# Designing a Minibinder for Sorex Interleukin-1 Family Member 10

Target, interleukin-1 family member 10 from Sorex: MCSLPMARYYIIKDKDQKALYIRGDQLLAGNPETDNFCAEKICVLPNRELERTKFPIFLGTHGGSRCLACVKTEEGPSLQLEDVNIEDLYKGGEQTTRFTFFQKSLGSAFRLESAAWPGWFLCSPAKSQELVGLTQETEPSTLTEFYFEQSR

Starting binder: MKEKKYYYEKDGEKWILIQVEDDEGEIEYYLQKKIINNNGPPAYLKKKEYEEIRKYVKKEFGQ

All structures and binding effects described here are computed predictions; none has been measured.

## The loop from 38 to 46 and its neighboring strand

Step 1. The binder's N39 and K46 both sit in the long loop that follows its third strand. What happens when N39A and K46L are made together in the starting design?

Prediction: predicted binding is reduced, and the starting design remains the working design. N39 has only slight contact with the target's Y10 and Q150, while A39 forms a hydrogen bond to Y10 through its backbone. K46 has no steady partner, and L46 gains one by lying against the target's R52. Elsewhere, the binder's K33 gains a hydrogen bond to the backbone of G107, but its I35 loses contact with F110. That one loss may matter, though the contacts as a whole do not explain the decline.

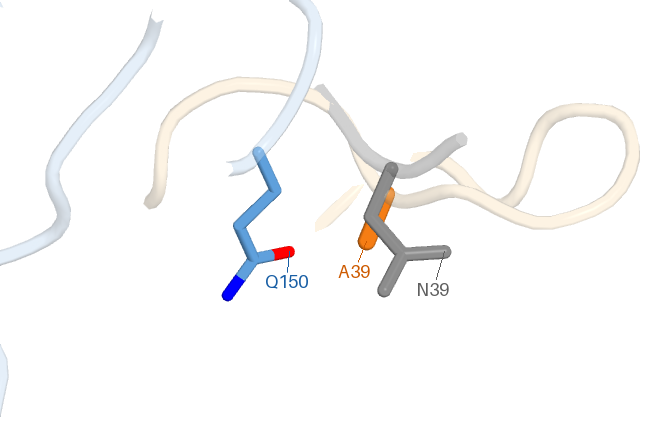
N39A in close-up, with the old side chain in gray, the new one in orange and the target's Q150 in blue. Only one of the repeated predictions is pictured each time, with dashes for its possible hydrogen bonds; the text goes by what most predictions agree on, which may be fewer bonds.

Step 2. E28 lies on the binder's third strand and G40 in the loop beyond it. How does the working design respond to E28Y with G40L?

Prediction: predicted affinity falls sharply, so neither substitution is kept. E28 makes a salt bridge with the target's R48 and a hydrogen bond to Y90, while G40 uses its backbone to hydrogen-bond with Y10. With both residues changed, the model cannot place either one dependably, so there are no new contacts to read. A likely factor is charge: tyrosine is neutral and cannot replace glutamate's salt bridge with R48. The share owed to G40L stays unknown.

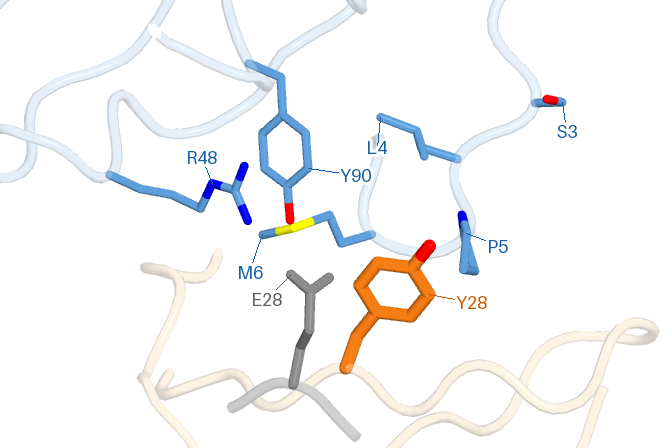
E28Y in close-up, with the target's S3, L4, P5, M6, R48 and Y90.

Step 3. Y30 is also on the third strand, and P42 is in the loop. What do Y30K and P42S do as a pair?

Prediction: predicted binding is greatly reduced, and the working design stays as it was. Y30 rests against the target's M6 and P46 and hydrogen-bonds to Y90; P42 covers M6 and R8. Neither replacement receives a reliable position in the model. One plausible reason is that lysine puts a charged, flexible chain where an aromatic ring had been resting on the nonpolar M6. The two effects cannot be separated here.

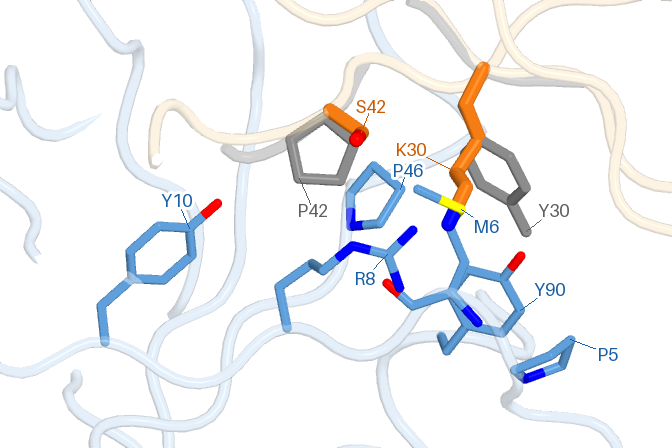
Y30K and P42S laid onto the earlier design's pose, with the target's P5, M6, R8, Y10, P46 and Y90.

Step 4. N38 and P41 are two more loop residues. Does it matter if they become N38L and P41V?

Prediction: predicted binding is essentially unchanged, and the pair is not carried forward. The side chain of N38 hydrogen-bonds to the backbone of the target's F148; L38 gives that up and lies against E149. P41 nestles among Y10, V44, I57, Q103 and F148. V41 keeps all five neighbors, adds F55 and makes a backbone hydrogen bond to Q103. Two other binder residues gain hydrogen bonds as well, Q32 to Y10 and Q150, and N39 to Q150. Valine is compact and nonpolar, which probably helps it share proline's surroundings.

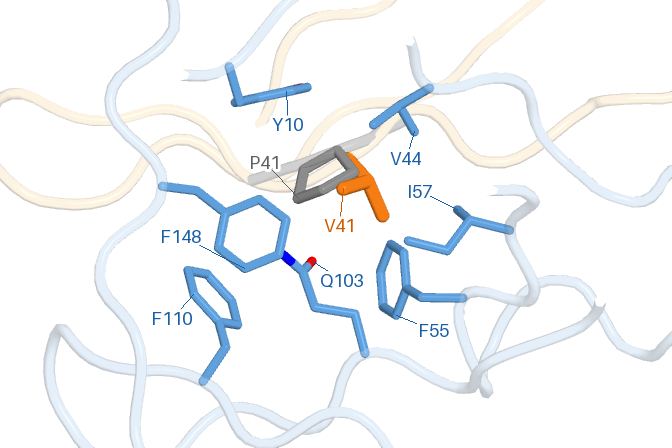
P41V in close-up, with the target's Y10, V44, F55, I57, Q103, F110 and F148.

Step 5. Suppose N39A and K46L return to the starting design, this time with a third loop substitution, A43I. Where does the trio land?

Prediction: predicted affinity rises, and all three substitutions enter the working design. Step 1 tested the first two alone and found a decline, so adding A43I is what turns the result around in this setting. Both A43 and I43 lie against the target's F55, and isoleucine's larger nonpolar side chain can plausibly cover more of that ring. L46 again meets R52, while A39 has only slight contacts. The binder's Q32 now hydrogen-bonds to Y10, K33 to the backbone of G107, and P42 reaches V44. In exchange, W15 leaves F55 and L45 leaves R52.

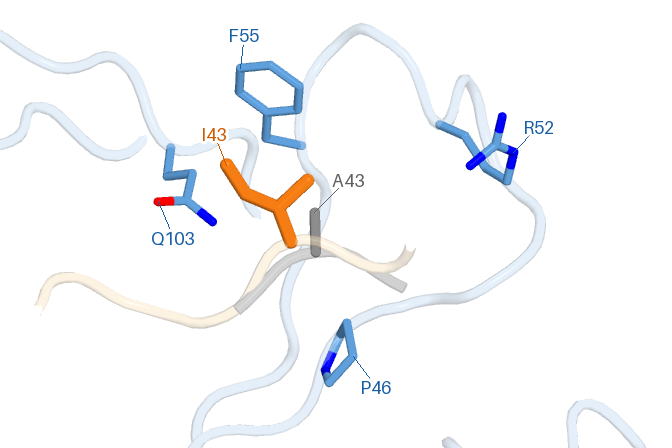
A43I in close-up, with the target's P46, R52, F55 and Q103.

## Strands 1 and 3 beside the loop

Step 6. E3 is on the binder's first strand, Y30 on its third, and L46 in the loop. What follows from E3R, Y30V and L46M?

Prediction: predicted binding drops by a wide margin, and the working design is retained. E3 forms a salt bridge with the target's R8, but R3 has only a faint touch on P5. Y30 rests on M6, whereas V30 has just slight contact with R8. M46 still reaches R52. The whole binder shifts: V20 and D22 gain contact with M6 and E26 pairs with R48, but K33 loses its hydrogen bonds to S105 and G107, and I35 leaves S108. Like charges at R3 and the target's R8 may contribute, though three substitutions share the result.

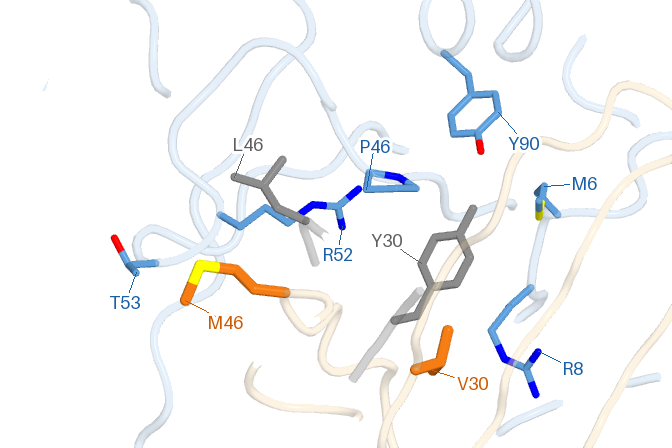
Y30V and L46M in close-up, with the target's M6, R8, P46, R52, T53 and Y90.

Step 7. D22 is on the second strand, and P41 is in the loop. How does the working design take D22T plus P41Y?

Prediction: predicted affinity falls steeply, and the pair is set aside. D22 and T22 both make only slight contacts. P41 sits against the target's I57, Q103, F110 and F148, with a backbone hydrogen bond to Q103. Y41 keeps that bond and I57, but otherwise turns to R8, V44, L45 and P46, and its side chain hydrogen-bonds to the backbone of M6. Contact with F110 and F148 is gone, as are the hydrogen bonds from Q32 to Y10 and from K33 to S105 and G107. Tyrosine's bulk is a reasonable suspect, since it is much larger than proline.

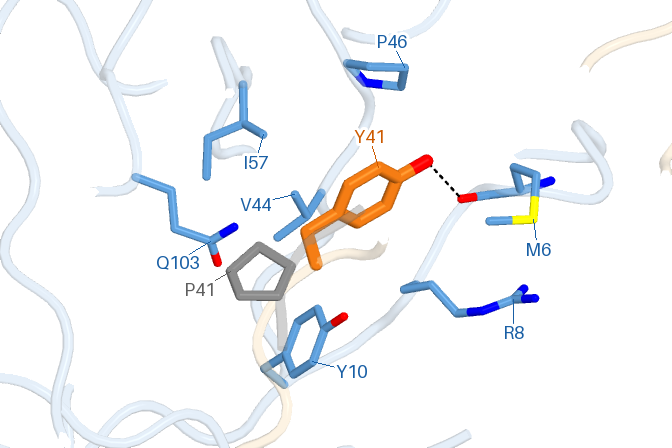
P41Y in close-up, with the target's M6, R8, Y10, V44, P46, I57 and Q103.

Step 8. Q32 is on the third strand, a short way before the loop. What is the effect of Q32L combined with P41Q?

Prediction: predicted binding is strongly reduced, leaving the working design in place. Q32 hydrogen-bonds to the target's Y10, and P41 has the largely nonpolar surroundings described in step 7. The model gives no trustworthy position for L32 or Q41. Leucine's side chain cannot form hydrogen bonds, so the link to Y10 is probably lost, but P41Q may be equally responsible.

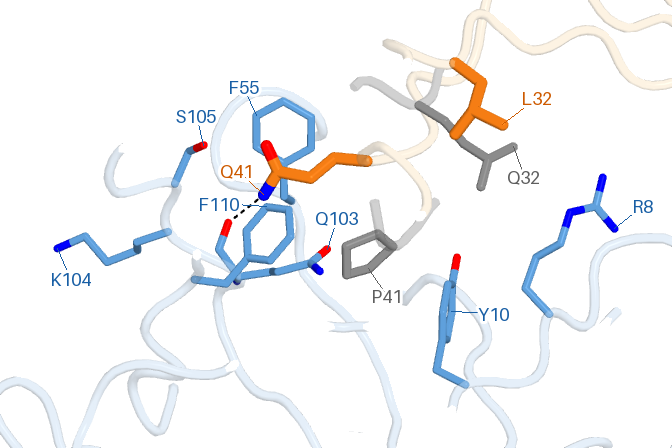
P41Q and Q32L in close-up, with the target's R8, Y10, F55, Q103, K104, S105 and F110.

Step 9. Position 32 changes again, now as Q32M, together with I43L in the loop. What does the model say?

Prediction: predicted affinity is far lower, and neither substitution is adopted. M32 has only light contact with the target's M6, R8, Y10 and Q150, and Q32's hydrogen bond to Y10 is missing. L43 still covers F55 and also touches R52, so its contacts give no sign of trouble. The lost polar link at position 32 is the more visible change, and methionine lacks the amide group that glutamine offers. Even so, the pair is not separated.

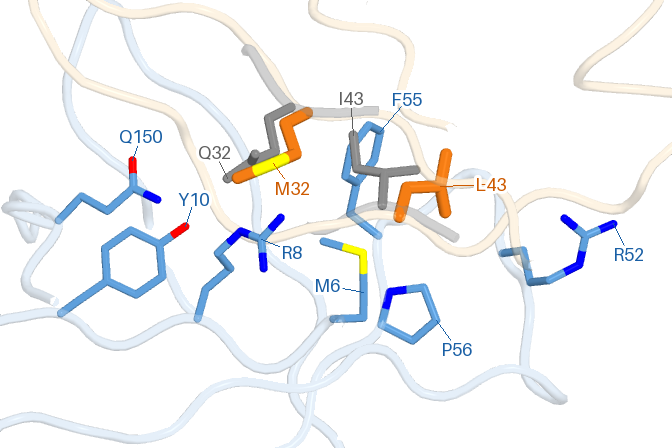
Q32M and I43L in close-up, with the target's M6, R8, Y10, R52, F55, P56 and Q150.

Step 10. P42 and Y44 stand close together in the loop. What becomes of the working design with P42Y and Y44E?

Prediction: predicted binding is much reduced, and the working design does not change. P42 lies against the target's R8, V44 and P46 and has a backbone hydrogen bond to Q103. Y44 covers P46 and R48, with a backbone hydrogen bond to R52. Neither new residue is placed with confidence. Glutamate might seem suited to a site near two arginines, yet it gives up the aromatic ring that rests on P46, which may be the greater cost. P42Y could also be to blame.

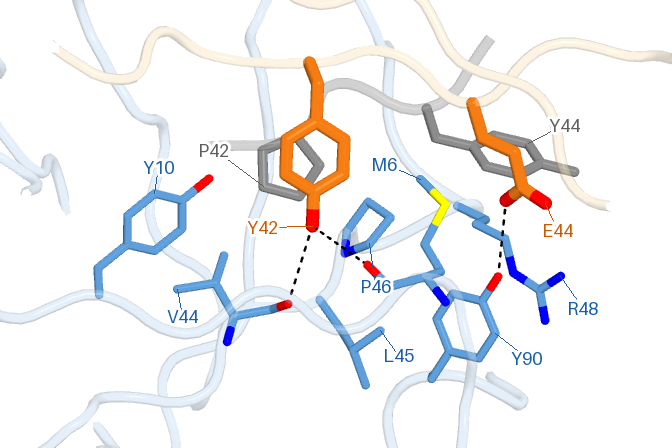
P42Y and Y44E in close-up, with the target's M6, Y10, V44, L45, P46, R48 and Y90.

## Strand 2, the helix and the loop between

Step 11. V20 and D22 are on the second strand, and A39 is in the loop. What do the larger side chains of V20F, D22V and A39F bring?

Prediction: predicted affinity is essentially unchanged, and the trio is not carried forward. F20 covers the target's P5 just as V20 does. D22 has only slight contact with P5, and V22 has none that lasts. F39 gains a backbone hydrogen bond to Y10. The binder's I18 reaches M6 and I36 reaches S108, but the salt bridge from E3 to R8 disappears. These gains and that loss may roughly cancel.

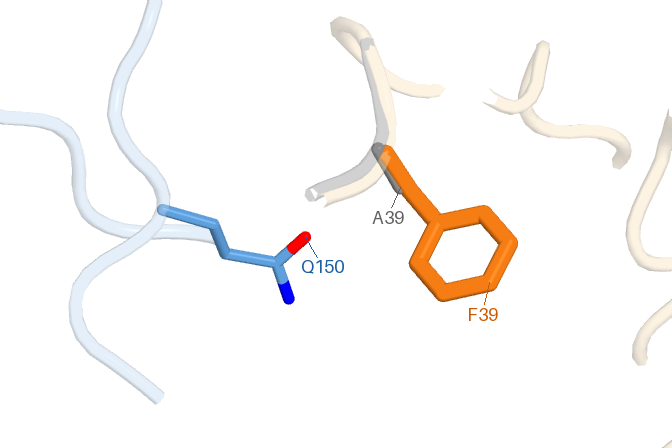
A39F in close-up, with the target's Q150.

Step 12. K33 is on the third strand, and E49 is on the helix after the loop. What happens with K33R and E49S?

Prediction: predicted binding is far weaker, so both positions keep their residues. K33 hydrogen-bonds to the target's S105 and to the backbone of G107, and E49 forms a salt bridge with R52. The model settles on no clear position for either replacement. Serine carries no charge and cannot maintain the bridge to R52, which likely hurts. Arginine keeps lysine's positive charge, and the contacts do not show whether it contributes to the decline.

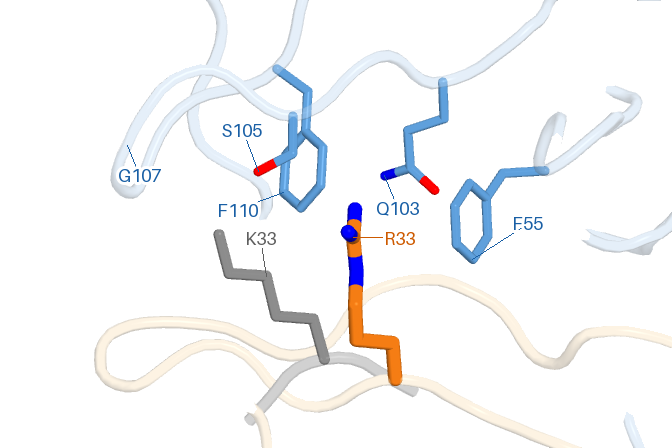
K33R in close-up, with the target's F55, Q103, S105, G107 and F110.

Step 13. Y44E now appears with A39L in the loop and E49D on the helix. How does this trio fare?

Prediction: predicted affinity again falls heavily, and the working design stands. A39 has only slight contacts with the target's Y10, F148 and Q150, Y44 covers P46 and R48, and E49 pairs with R52. None of the three replacements is positioned reliably. Y44E is common to this step and step 10, which fits the idea that losing the aromatic ring is costly. It is never tried alone, however, and aspartate's shorter reach at position 49 may matter too.

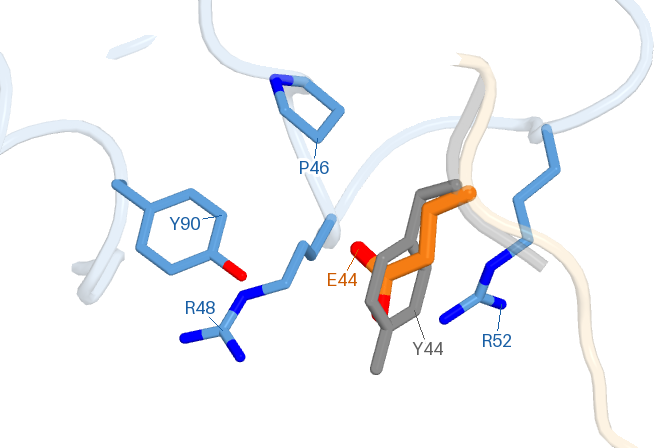
Y44E in close-up, with the target's P46, R48, R52 and Y90.

Step 14. E28 on the third strand becomes E28R, while the loop takes P41S. What is the outcome?

Prediction: predicted binding is severely reduced, and neither substitution is kept. E28 pairs with the target's R48 and both touches and hydrogen-bonds to Y90. P41 lies among I57, Q103, F110 and F148. No dependable contacts can be read for R28 or S41. Arginine would set a positive charge near the positive R48, a probable source of repulsion, but the cost of P41S remains unmeasured by this pair.

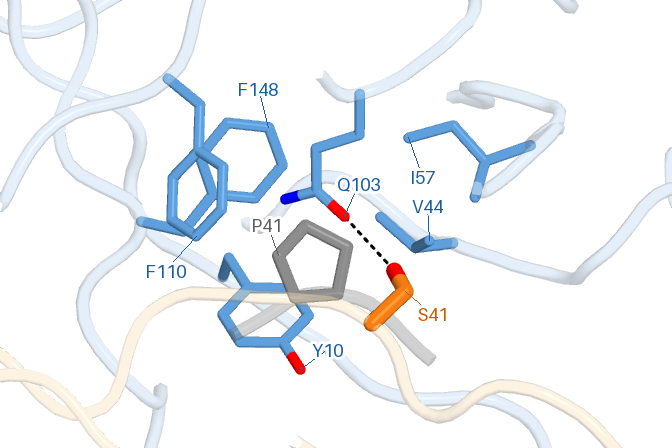
P41S in close-up, with the target's Y10, V44, I57, Q103, F110 and F148.

## From the first strand to the loop's center

Step 15. M1 begins the first strand, and P41 is at the center of the loop. Can leucine serve at both, as M1L and P41L?

Prediction: predicted affinity falls, though not drastically, and the working design is unchanged. L1 covers the target's P5 as M1 does. L41 stays near Q103, F110 and F148 and gains Y10 and V44, but loses I57 and the backbone hydrogen bond to Q103. The binder's D22 gains P5 while P42 loses P46. The missing backbone bond may outweigh the added nonpolar contact.

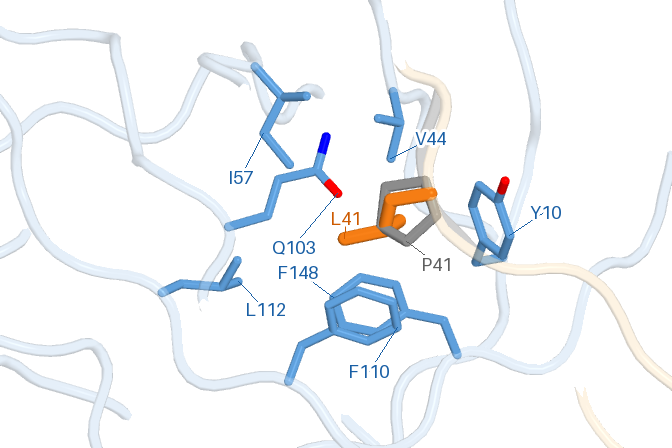
P41L in close-up, with the target's Y10, V44, I57, Q103, F110, L112 and F148.

Step 16. Y30K returns, this time beside D22N on the second strand. Does the new partner make a difference?

Prediction: predicted binding is again greatly reduced, and the working design holds. D22 has only a slight touch on the target's P5, while Y30 rests against M6. Neither N22 nor K30 has a reliable position. Two different pairs containing Y30K now share a large decline, consistent with a charged chain being poorly suited to the nonpolar M6.

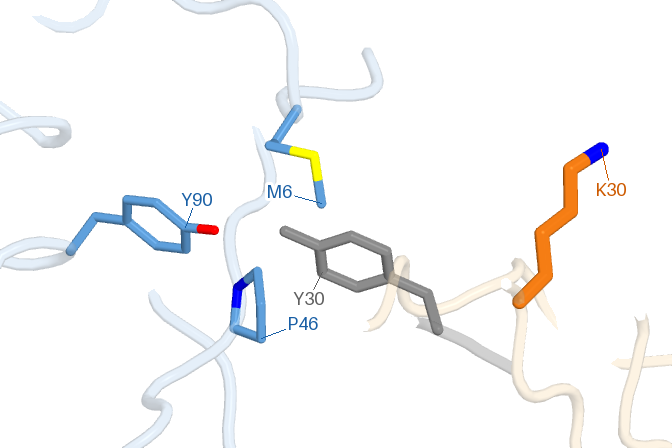
Y30K in close-up, with the target's M6, P46 and Y90.

Step 17. Consider a different change at the same strand position, Y30F, joined by R54L on the helix. What do they do?

Prediction: predicted affinity rises by a large margin, and both substitutions join the working design. Y30 lies against the target's M6; F30 does the same and also touches R8. Neither R54 nor L54 has a steady target contact. D22 gains contact with P5. Phenylalanine keeps the aromatic ring but drops the polar hydroxyl, which plausibly suits M6. Because R54L is present too, the gain cannot be assigned to Y30F alone.

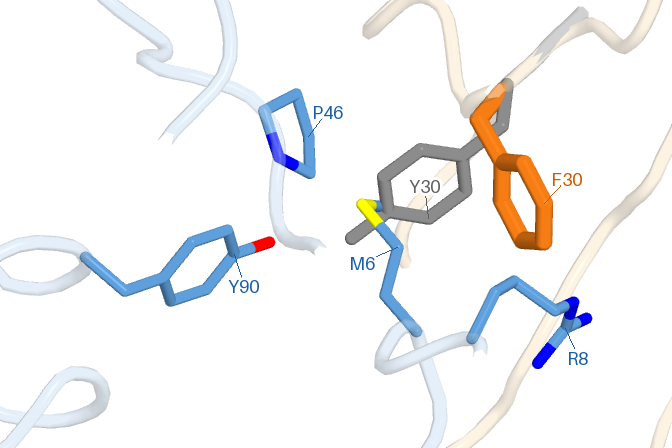
Y30F in close-up, with the target's M6, R8, P46 and Y90.

Step 18. Three loop substitutions come next: I35Q, A39I and P41L. What is their combined effect?

Prediction: predicted binding is reduced, and the working design is kept. I35 lies against the target's S108 and F110, but Q35 keeps only S108. I39 settles on Q150, where A39 has slight contact. L41 retains P41's neighbors and adds Y10 and V44. Meanwhile K33 loses its hydrogen bonds to S105 and G107, and P42 exchanges R8 for Y10. Glutamine's polarity is a poor match for F110, which may account for part of the decline.

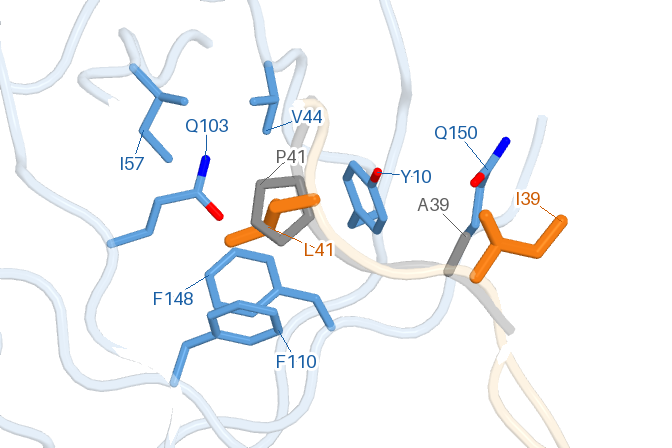
P41L and A39I in close-up, with the target's Y10, V44, I57, Q103, F110, F148 and Q150.

Step 19. E21 is on the second strand, and Y44 is in the loop. What do E21I and Y44A change?

Prediction: predicted affinity falls, and the pair is not adopted. Position 21 has no steady target contact before or after. Y44 covers the target's M6, P46 and R48; A44 keeps the last two, along with the backbone hydrogen bond to R52, but loses M6. Alanine's small side chain probably buries less surface, although E21I is not ruled out as a contributor.

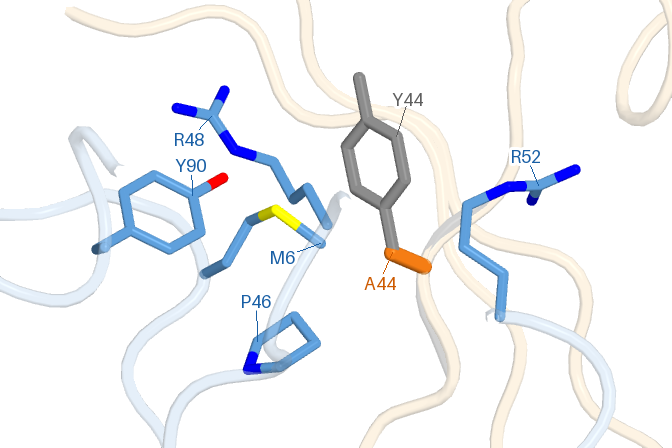
Y44A in close-up, with the target's M6, P46, R48, R52 and Y90.

The best design overall is the one reached in step 17. It carries N39A, A43I, K46L, Y30F and R54L, and its predicted affinity is far higher than that of the starting binder.

Final binder: MKEKKYYYEKDGEKWILIQVEDDEGEIEYFLQKKIINNAGPPIYLLKKEYEEILKYVKKEFGQ

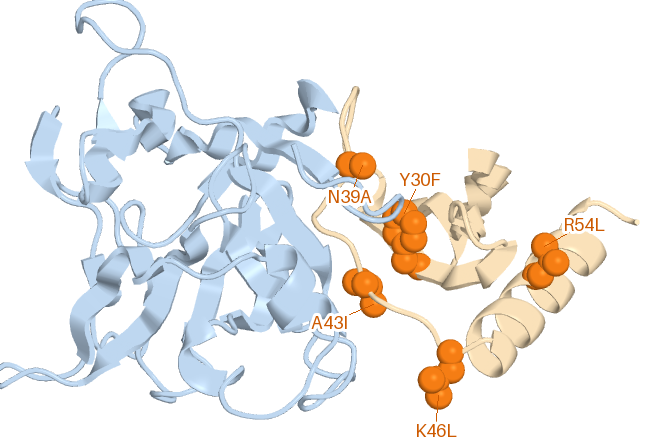
The whole final complex, with the target in pale blue, the binder in pale orange, and the side chains that differ from the start as orange spheres.

## What this target wants from a binder

The predictions favor an aromatic, nonpolar side chain at binder position 30, facing the target's M6 and R8. Phenylalanine appears in the best design, while lysine and valine appear only in combinations that fall sharply. At position 43, isoleucine against F55 has the clearest support, because steps 1 and 5 isolate its benefit.

The center of the loop calls for a compact, nonpolar residue. Proline at 41 sits among I57, Q103, F110 and F148; valine arrives with no net change, leucine with moderate declines, and tyrosine, glutamine and serine with large ones. Each came with partners, so this ranking is tentative. Tyrosine at 44 is worth keeping for its cover over M6, P46 and R48, and proline at 42 is best left alone, since both of its replacements came in pairs that fell sharply.

Around these contacts, the predictions favor well-matched polar groups. Glutamate at 28 answers R48 and Y90, glutamate at 49 answers R52, glutamine at 32 bonds with Y10 and Q150, and lysine at 33 bonds with S105 and G107. Changes at all four accompany large declines, though never in isolation. Glutamate at 3 pairs with R8, but step 11 loses that bridge without a net penalty, so it may matter less.

What to avoid, then, is a positive charge facing the target's arginines, a charged chain over M6, and a bulky or polar replacement at position 41. Position 39 looks more forgiving, since it has only slight contacts in the working design and accepts phenylalanine within an unchanged trio. For a next design, the predictions favor keeping the polar partners in place and looking for further nonpolar cover around M6 and F55.